# Reading an antibody interface around a buried arginine

The residue to notice first on this target is R90. It is a positively charged arginine on a helix that also carries the acidic residues E83 and E89, so a binder meets both signs of charge within a small area. Beside it lies a second helix whose exposed face is mostly small alanines (A16, A19, A20, A23), with the acids D12 and E15 at one end. Loops around V6 and Q93 to V96 complete the site.

The target is a DUF2294 family protein from Thermoleophilia, and the binder is an antibody Fv with a heavy and a light chain. Structures and outcomes alike are computed; nothing here has been confirmed at the bench. Residues are numbered sequentially along each chain.

Target sequence: MQGADVPLEGPDLTEAISAAMIALYARVYDHDRTSAITYINEDVVVCILKDILTSEETRLVAEGLHGAVIDKRVAFQTETEDEFTAAIERLTQRRVVAFMSANQTSPGIASELFFLEPRDPAEPAVSALVDV

Starting binder, the first parent sequence: VH: EVKLHQSGAELVNPGASVKISCKAPGYTFNKLFTEWVKQRPGHGLEWIGEILPDKGTTNYNEKFKDKATFTADTSSNTAYMQLSSLTSDDSAVYYCAKEAFVYWGQGTTVTVSS VL: DIELTQSPSSMYASLGERVTITCKASQDVYKVLNWFQQKPGKSPKTLIYHASNLFDGVPSRFSGSGSGQDYSLIISSLEFEDMGIYYCLQYLVLPLTFGGGTKLELK

Structure prediction before any mutation:
């Protein structure tokens, strides 16, 4: 009897990852306009978040304090790394072997980059078992 | 059919601790989260938290962070949940689950005596 | 926390009847939602994963649908073995949460 795996794949997976990343941002930043789009290519997941700055951060950027805003965002991403990687691992059912973040303040954009452990070719992919 | 095997029922005194085990097939144990779920009679299902055995990553439901502790033994493909400072509210059936809740253990009944 | 509200909490239905059970999420869960069946004294069993995908070995009379906040489990023609409690689960964001359950009994 073949074991049943239930990973998401395709557009449903990228939508779920985007939603999970938005939720993680919203837990720390009280700012509900952030949007996200996710791309997956083989073992690489990239989530791009847009409109990430709070009203206070927008004011700091206008005052020329871009570095302080970036430092705060890096601290958030570093302190929250385990939650970011766990969300990806739960949704993909694959291990995250590396996590990187980048931030831009003009415009307010961030990227969350995840490298996944390659699939074992001997194991069947769940999407191949359940896709129509 | 059940692919995850949990330890047997426990009858314990208030204030004690109990450790529930969940043994899984080797291929899925180390790379996938083991989820823990509580079911009290008439109260449905409640997520306690999860552990990723090979990394040791844990995530706890805030309600249970002072109640439950997760560990794992990768050499025996066994995850553990320890429940501490037991009260009557902890009397329940406890399940482990894996692969996005596709596989469930048979359940472990914990009864906290008065 | 994402709250999942199932309706009805319990129901009676006749053999051969079409049964619909709903699960409403307090916010969009992006189809990251599973359905389970639990019979007395047994562990839950997966019926539907990812809102609409029938799990391997589950009878074709079961189906799932929905998006956003609104999801449904449908049994096209009720069989005697379908009695039990049905739960939905979202696994998009922590804490993971279950619906309150729907008890299905034979009329």
């Amino acid at each position: 009897m073949q074991g049943a795996d239930v990973p998401l794949e395709g557009p449903d997976l990228t939508e779920a990852i985007s939603a999970a990343m938005i939720a993680l941002y919203a837990r720390v930043y009280d700012h509900d306009r952030t949007s996200a789009i996710t791309y997956i290519n083989e073992d690489v997941v990239v989530c791009i978040l847009k409109d990430i700055l709070t009203s206070e951060e927008t004011r700091l950027v206008a005052e020329g304090l871009h570095g302080a805003v970036i430092d705060k965002r890096v601290a958030f991403q570093t302190e929250t790394e385990d939650e970011f990687t766990a969300a990806i691992e739960r949704l993909t059912q694959r291990r995250v072997v590396a996590f990187m973040s980048a931030n831009q303040t003009s415009p307010g954009i961030a990227s969350e980059l995840f490298f996944l452990e390659p699939r074992d070719p001997a194991e069947p992919a769940v999407s191949a078992l359940v896709d129509v | 059919e059940v692919k995850l095997h949990q330890s047997g029922a426990e009858l314990v005194n208030p204030g004690a601790s109990v450790k529930i085990s969940c043994k899984a097939p080797g291929y899925t144990f180390n790379k996938l989260f083991t989820e823990w779920v509580k079911q009290r009679p008439g109260h449905g299902l409640e997520w306690i938290g999860e552990i990723l055995p090979d990394k040791g990553t844990t995530n706890y439901n805030e309600k249970f962070k002072d109640k439950a502790t997760f560990t794992a033994d990768t050499s025996s493909n066994t995850a553990y949940m320890q429940l501490s400072s037991l009260t009557s509210d902890d009397s329940a059936v406890y399940y482990c689950a894996k692969e996005a809740f596709v596989y469930w253990g048979q359940g472990t009944t914990v009864t906290v005596s008065s | 926390d994402i709250e999942l509200t199932q309706s009805p909490s319990s129901m009676y239905a006749s053999l051969g009847e079409r049964v619909t059970i709903t699960c409403k999420a307090s916010q969009d869960v992006y189809k990251v939602l599973n359905w389970f069946q639990q019979k007395p004294g047994k562990s839950p069993k997966t019926l539907i994963y990812h809102a609409s995908n029938l799990f391997d070995g589950v009878p074709s009379r079961f189906s799932g649908s929905g998006s956003g906040q609104d999801y449904s489990l449908i049994i096209s023609s009720l069989e005697f073995e379908d009695m039990g409690i049905y739960y939905c689960l979202q696994y998009l964001v922590l804490p993971l949460t279950f619906g309150g359950g729907t008890k299905l009994e034979l009329k």

In the starting model, heavy E50 forms a salt bridge with target R90 and heavy D54 forms one with target R95. The light chain lays L92 against the alanines and L94 and L96 against R90. Each mutant below is compared with the parent sequence of the moment, which changes only when a mutant is predicted to bind better.

## The light-chain framework beside V6

The first mutant carries light Y49L, in the framework next to CDR-L2. If Y49L is applied to the binder, binding is predicted to go up. In the parent sequence, Y49 packs against target V6. The leucine is smaller and only grazes A4 and V6, so the contacts do not explain the gain. Light L49 is carried forward.

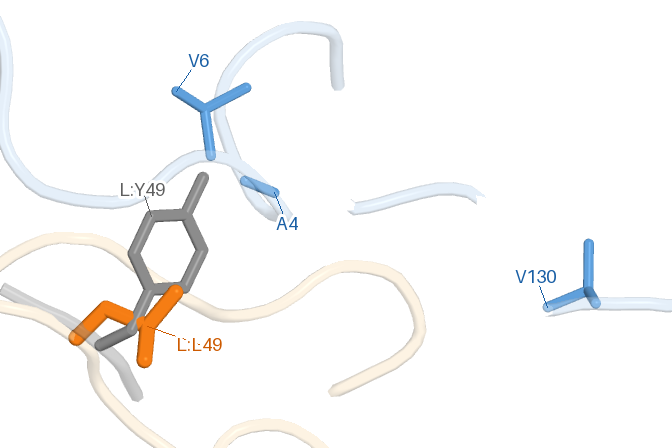
Light Y49L beside target residues A4, V6 and V130, with the old side chain in gray, the new one in orange and the target in blue. These views use one predicted model apiece and draw its polar contacts as dashes; the text goes by what most predictions agree on, which may be fewer bonds.

## The heavy-chain loops over the R90 helix

The next mutant has heavy A100T, in CDR-H3. Introduced into this binder, A100T is predicted to be a neutral change for binding. Alanine at this position makes only slight contact with target Q93, while threonine brings a hydroxyl group and forms a hydrogen bond with it. At the same time, heavy L32 no longer packs on Q93. The new polar contact may simply be offset by that loss. A100 stays.

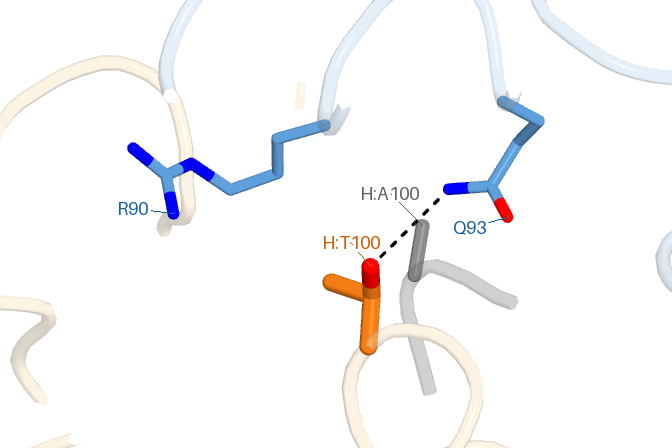
Heavy A100T near target residues R90 and Q93.

Heavy N59I changes CDR-H2. In this binder, N59I is predicted to boost binding. N59 has little more than a light touch on target A86, whereas I59 packs against E83. The binder also settles into a shifted pose: light V93 now packs on A23, and light L94 moves from R90 to E83. The salt bridge between heavy K31 and E117 is lost. A likely reason for the gain is that isoleucine offers more nonpolar surface than asparagine, enough to cover the carbon part of the glutamate side chain. Heavy I59 joins light L49 in the parent sequence.

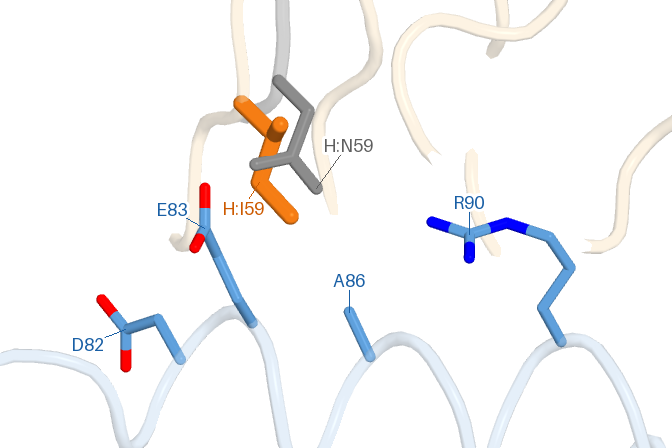
Heavy N59I near target residues D82, E83, A86 and R90.

Heavy F33I sits in CDR-H1. My guess, following the model, is that F33I leaves binding unchanged. The phenylalanine packs on target A86; the isoleucine packs on E89 and R90 instead. As the pose shifts, heavy L52 covers A86 and E89, and heavy K31 regains its salt bridge with E117. One nonpolar side chain has replaced another, and neighboring residues seem to make up the difference. F33 stays.

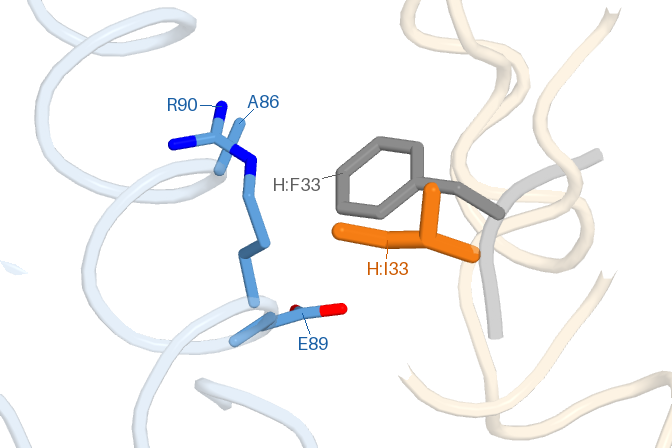
Heavy F33I near target residues A86, E89 and R90.

## Where the two chains meet around R90

Light L96F is in CDR-L3. It would seem from the predictions that L96F leaves affinity for the target lower. Both the leucine and the phenylalanine pack on target R90, so the direct contact survives. Light N53 even gains a hydrogen bond to the backbone of V6, but heavy L32 loses its packing on Q93. The bulkier ring may crowd this part of the interface. L96 stays.

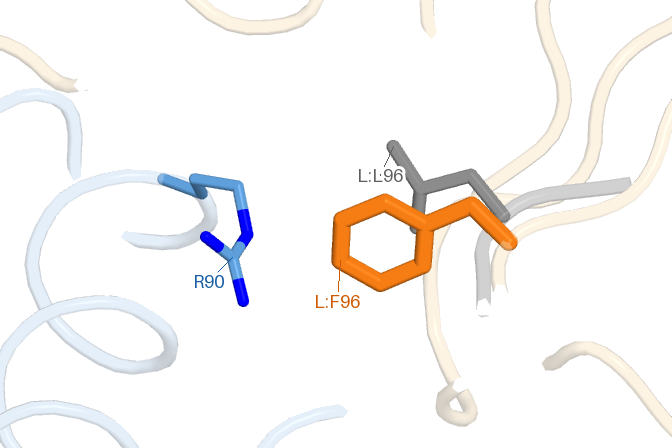
Light L96F against target residue R90.

Heavy Y103V lies in CDR-H3. If Y103V is applied to the binder, binding is expected to stay flat. In the parent sequence, Y103 makes only a slight contact with target D5, and V103 makes equally slight ones with L129 and V130. The pose shifts, bringing heavy Y27 against P124 and heavy K31 into a salt bridge with E123. With so little contact at position 103 to begin with, there is probably little to lose. Y103 stays.

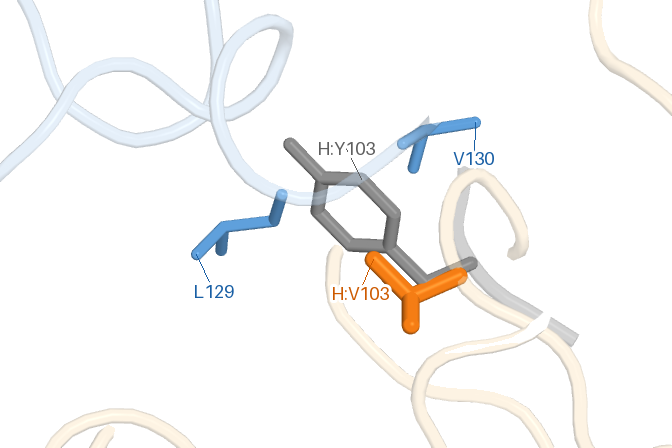
Heavy Y103V near target residues L129 and V130, with the old binder laid onto the new pose.

Light Y91L is another CDR-L3 mutation. Introduced into this binder, Y91L is predicted to be a setback for binding. Y91 packs on target R90. L91 still packs there and adds a hydrogen bond from its own backbone to R90, but the pose shifts and heavy L32 leaves Q93. A plausible reason is the loss of the aromatic ring, which can interact favorably with a positive charge in a way that leucine cannot. Y91 stays.

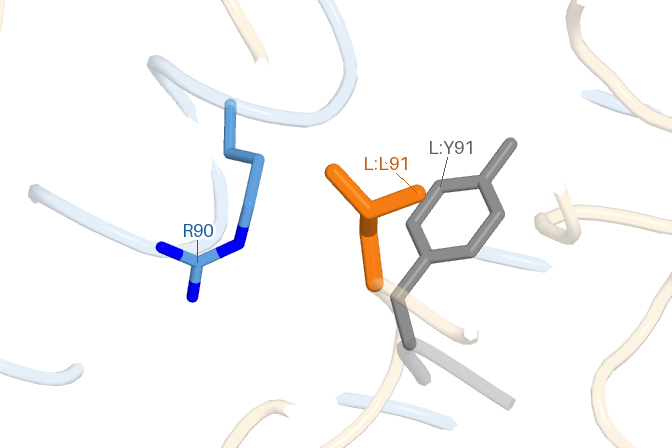
Light Y91L against target residue R90.

Light L96I returns to position 96 with a side chain of the same size as leucine but a different shape. In this binder, L96I is not predicted to alter binding. The isoleucine has only slight contact with target R90, where the leucine packs firmly. Light L94 moves from E83 to R90, and heavy K31 forms a salt bridge with E117. These changes may compensate for the weaker contact at position 96. L96 stays.

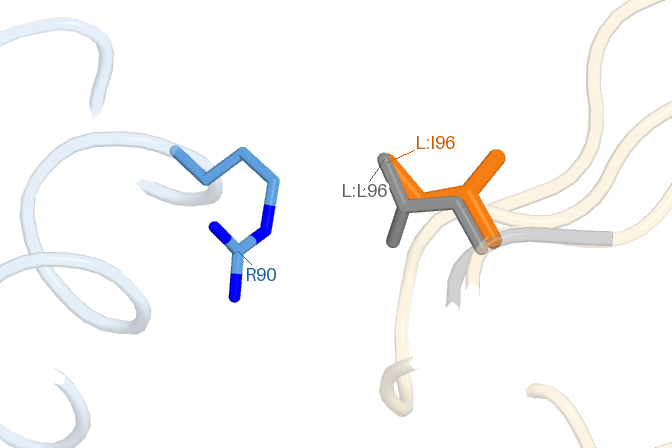
Light L96I against target residue R90.

## The light-chain loops along the alanine helix

The next mutant combines light K31N, in CDR-L1, with light L94E, in CDR-L3. My guess, again from the modeling, is that K31N and L94E together weaken binding. K31 forms a salt bridge with target D12, which the uncharged N31 cannot keep. L94 packs on E83; E94 instead forms salt bridges with R27 and R90, but places its negative charge close to that of E83. New heavy-chain contacts, including K31 with E117, do not rescue the mutant. The loss cannot be assigned to either mutation alone. K31 and L94 stay.

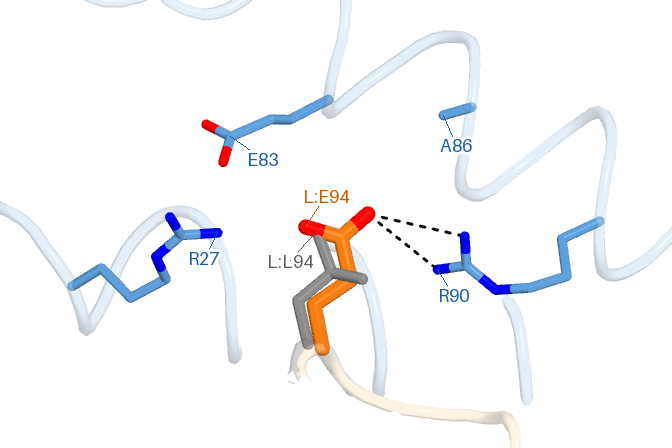
Light L94E among target residues R27, E83, A86 and R90.

Light Y30E is the neighboring CDR-L1 position. It would seem from the predictions that Y30E leaves affinity for the target lower. Y30 packs on target E15, A16 and A19. E30 keeps contact with the two alanines, but its negative charge now sits close to that of E15. Repulsion between the like charges is the likely cause. Y30 stays.

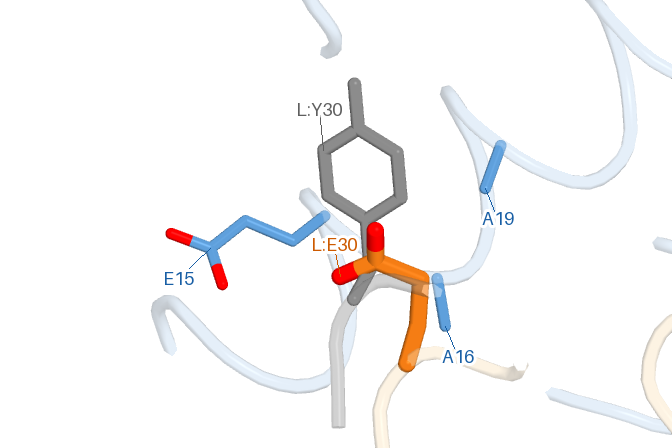
Light Y30E near target residues E15, A16 and A19.

Light K31D tests position 31 by itself. If K31D is applied to the binder, binding is predicted to go down. The lysine's salt bridge with target D12 gives way to two negative charges near each other. The pose shifts, and heavy I59 loses its packing on E83. Heavy K31 gains a salt bridge with E117, yet this does not make up for the loss. An attraction has probably become a repulsion. Light K31 stays.

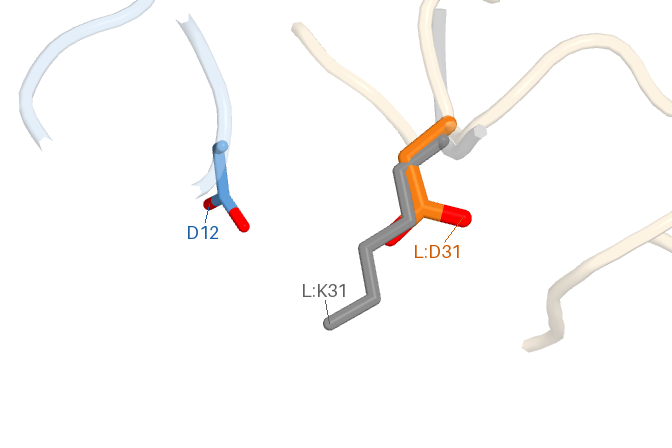
Light K31D near target residue D12.

Light L92F is in CDR-L3. Introduced into this binder, L92F is predicted to be a setback for binding. L92 packs on target A16, A19, A20 and L91; F92 keeps the alanines but loses L91. Nearby, light V93 comes off A23, and heavy I59 and light L94 both come off E83, although L94 now packs on R90. The larger ring may be too big to sit here without disturbing its neighbors. L92 stays.

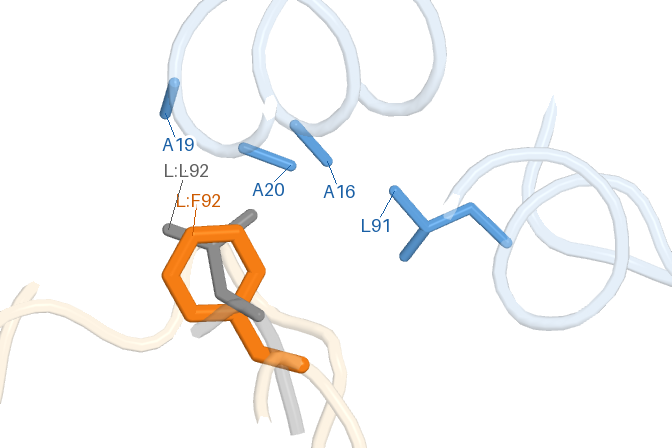
Light L92F near target residues A16, A19, A20 and L91.

## The heavy-chain loops revisited

The next mutant pairs heavy I59N, in CDR-H2, with heavy E99Q, in CDR-H3. In this binder, the pair is predicted to reduce binding. N59 falls back to slight contact with target E83 and A86, where I59 packs on E83. Q99 has only slight contacts with D5, Q93 and S127, and E99 did little more at Q93. The loss of nonpolar surface at position 59 is a reasonable suspect, since the opposite change was predicted to help earlier, but the share due to E99Q is unknown. I59 and E99 stay.

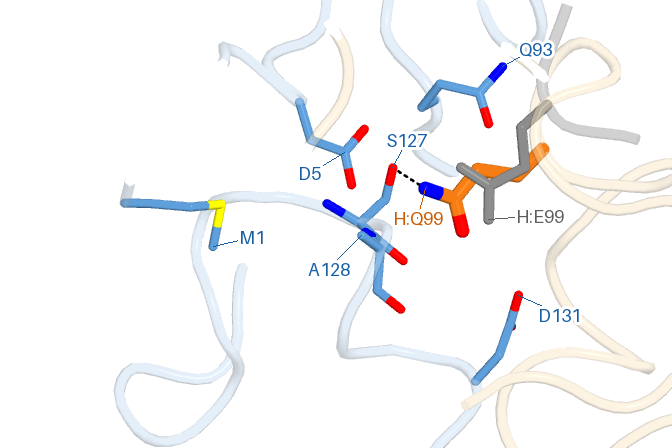
Heavy E99Q near target residues M1, D5, Q93, S127, A128 and D131.

The next mutant joins heavy F33Q, in CDR-H1, with heavy A100N, in CDR-H3. My guess, based on the model, is that the pair strengthens binding. Q33 gives up the packing of F33 on target A86 and forms a hydrogen bond with E89. N100 replaces a slight touch on Q93 with a hydrogen bond to that residue and another to the backbone of R90, while also packing on R90. Heavy K55 loses its salt bridge with E89, and light Y91 exchanges its packing on R90 for a backbone hydrogen bond. Polar side chains probably suit this polar surface, but the two contributions cannot be separated. Heavy Q33 and N100 are carried forward with I59 and light L49.

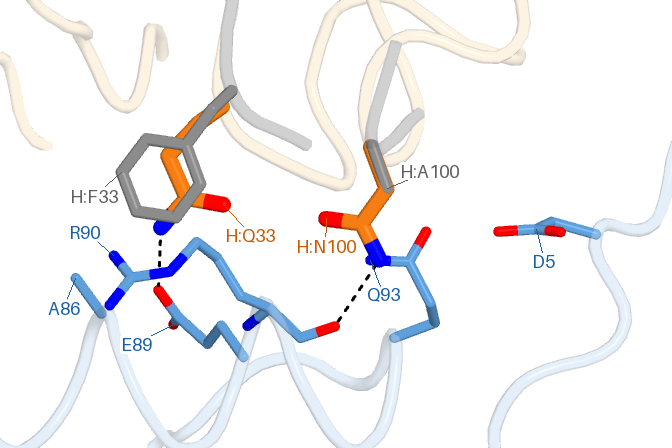
Heavy F33Q and A100N among target residues D5, A86, E89, R90 and Q93.

## Light Y30 between E15 and the alanines

Light Y30L is made in this new parent sequence. It would seem from the predictions that Y30L leaves affinity for the target lower. Where Y30 packs on target E15, A16 and A19, L30 has only slight contact with all three, and light L92 loses its packing on A20. Heavy K55 and light Y91 gain packing on R95 and R90, without restoring the balance. Leucine is smaller than tyrosine and probably covers less of this surface. Y30 stays.

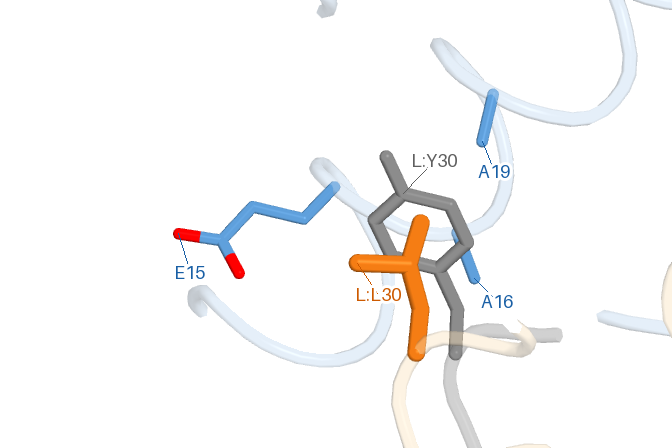
Light Y30L near target residues E15, A16 and A19.

## The best design

The best design carries light Y49L and heavy N59I, F33Q and A100N. It is predicted to bind far better than the starting binder, and its modeled interface is confident.

Final binder sequence: VH: EVKLHQSGAELVNPGASVKISCKAPGYTFNKLQTEWVKQRPGHGLEWIGEILPDKGTTIYNEKFKDKATFTADTSSNTAYMQLSSLTSDDSAVYYCAKENFVYWGQGTTVTVSS VL: DIELTQSPSSMYASLGERVTITCKASQDVYKVLNWFQQKPGKSPKTLILHASNLFDGVPSRFSGSGSGQDYSLIISSLEFEDMGIYYCLQYLVLPLTFGGGTKLELK

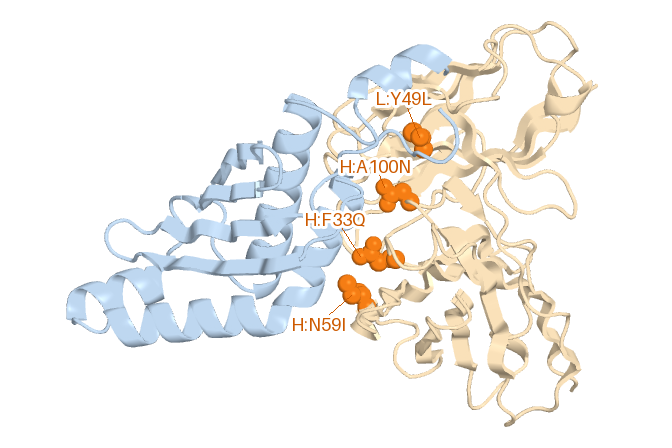
The whole final complex, with the target in pale blue, the binder in pale orange and the side chains that differ from the start as orange spheres.

## What this target wants from a binder

The predictions favor matching each part of the site with its own chemistry. Beside D12, light position 31 wants a positive charge: aspartate there is predicted to hurt, and asparagine appears only in a losing pair. At light position 30, a large aromatic side chain is favored over E15 and the alanines, since both glutamate and leucine are predicted to be worse.

Against the alanines, light position 92 favors leucine over phenylalanine. Around R90, light position 96 accepts leucine or isoleucine but not the bulkier phenylalanine, while position 91 favors tyrosine over leucine.

On the heavy chain, position 59 favors a nonpolar side chain against E83. Glutamine at 33 and asparagine at 100 are favored as a pair facing E89, R90 and Q93; F33I and A100T, each made alone, are predicted to be neutral. Heavy E50 and D54 keep their salt bridges with R90 and R95 in the final model, which makes them sensible to preserve, although neither was varied. Light Y49L is favored too, for reasons the contacts leave open.

What to avoid is negative charge near D12 or E15, and added bulk at light positions 92 and 96. A new salt bridge or hydrogen bond is no guarantee either: several mutants gain one and are still predicted to bind worse.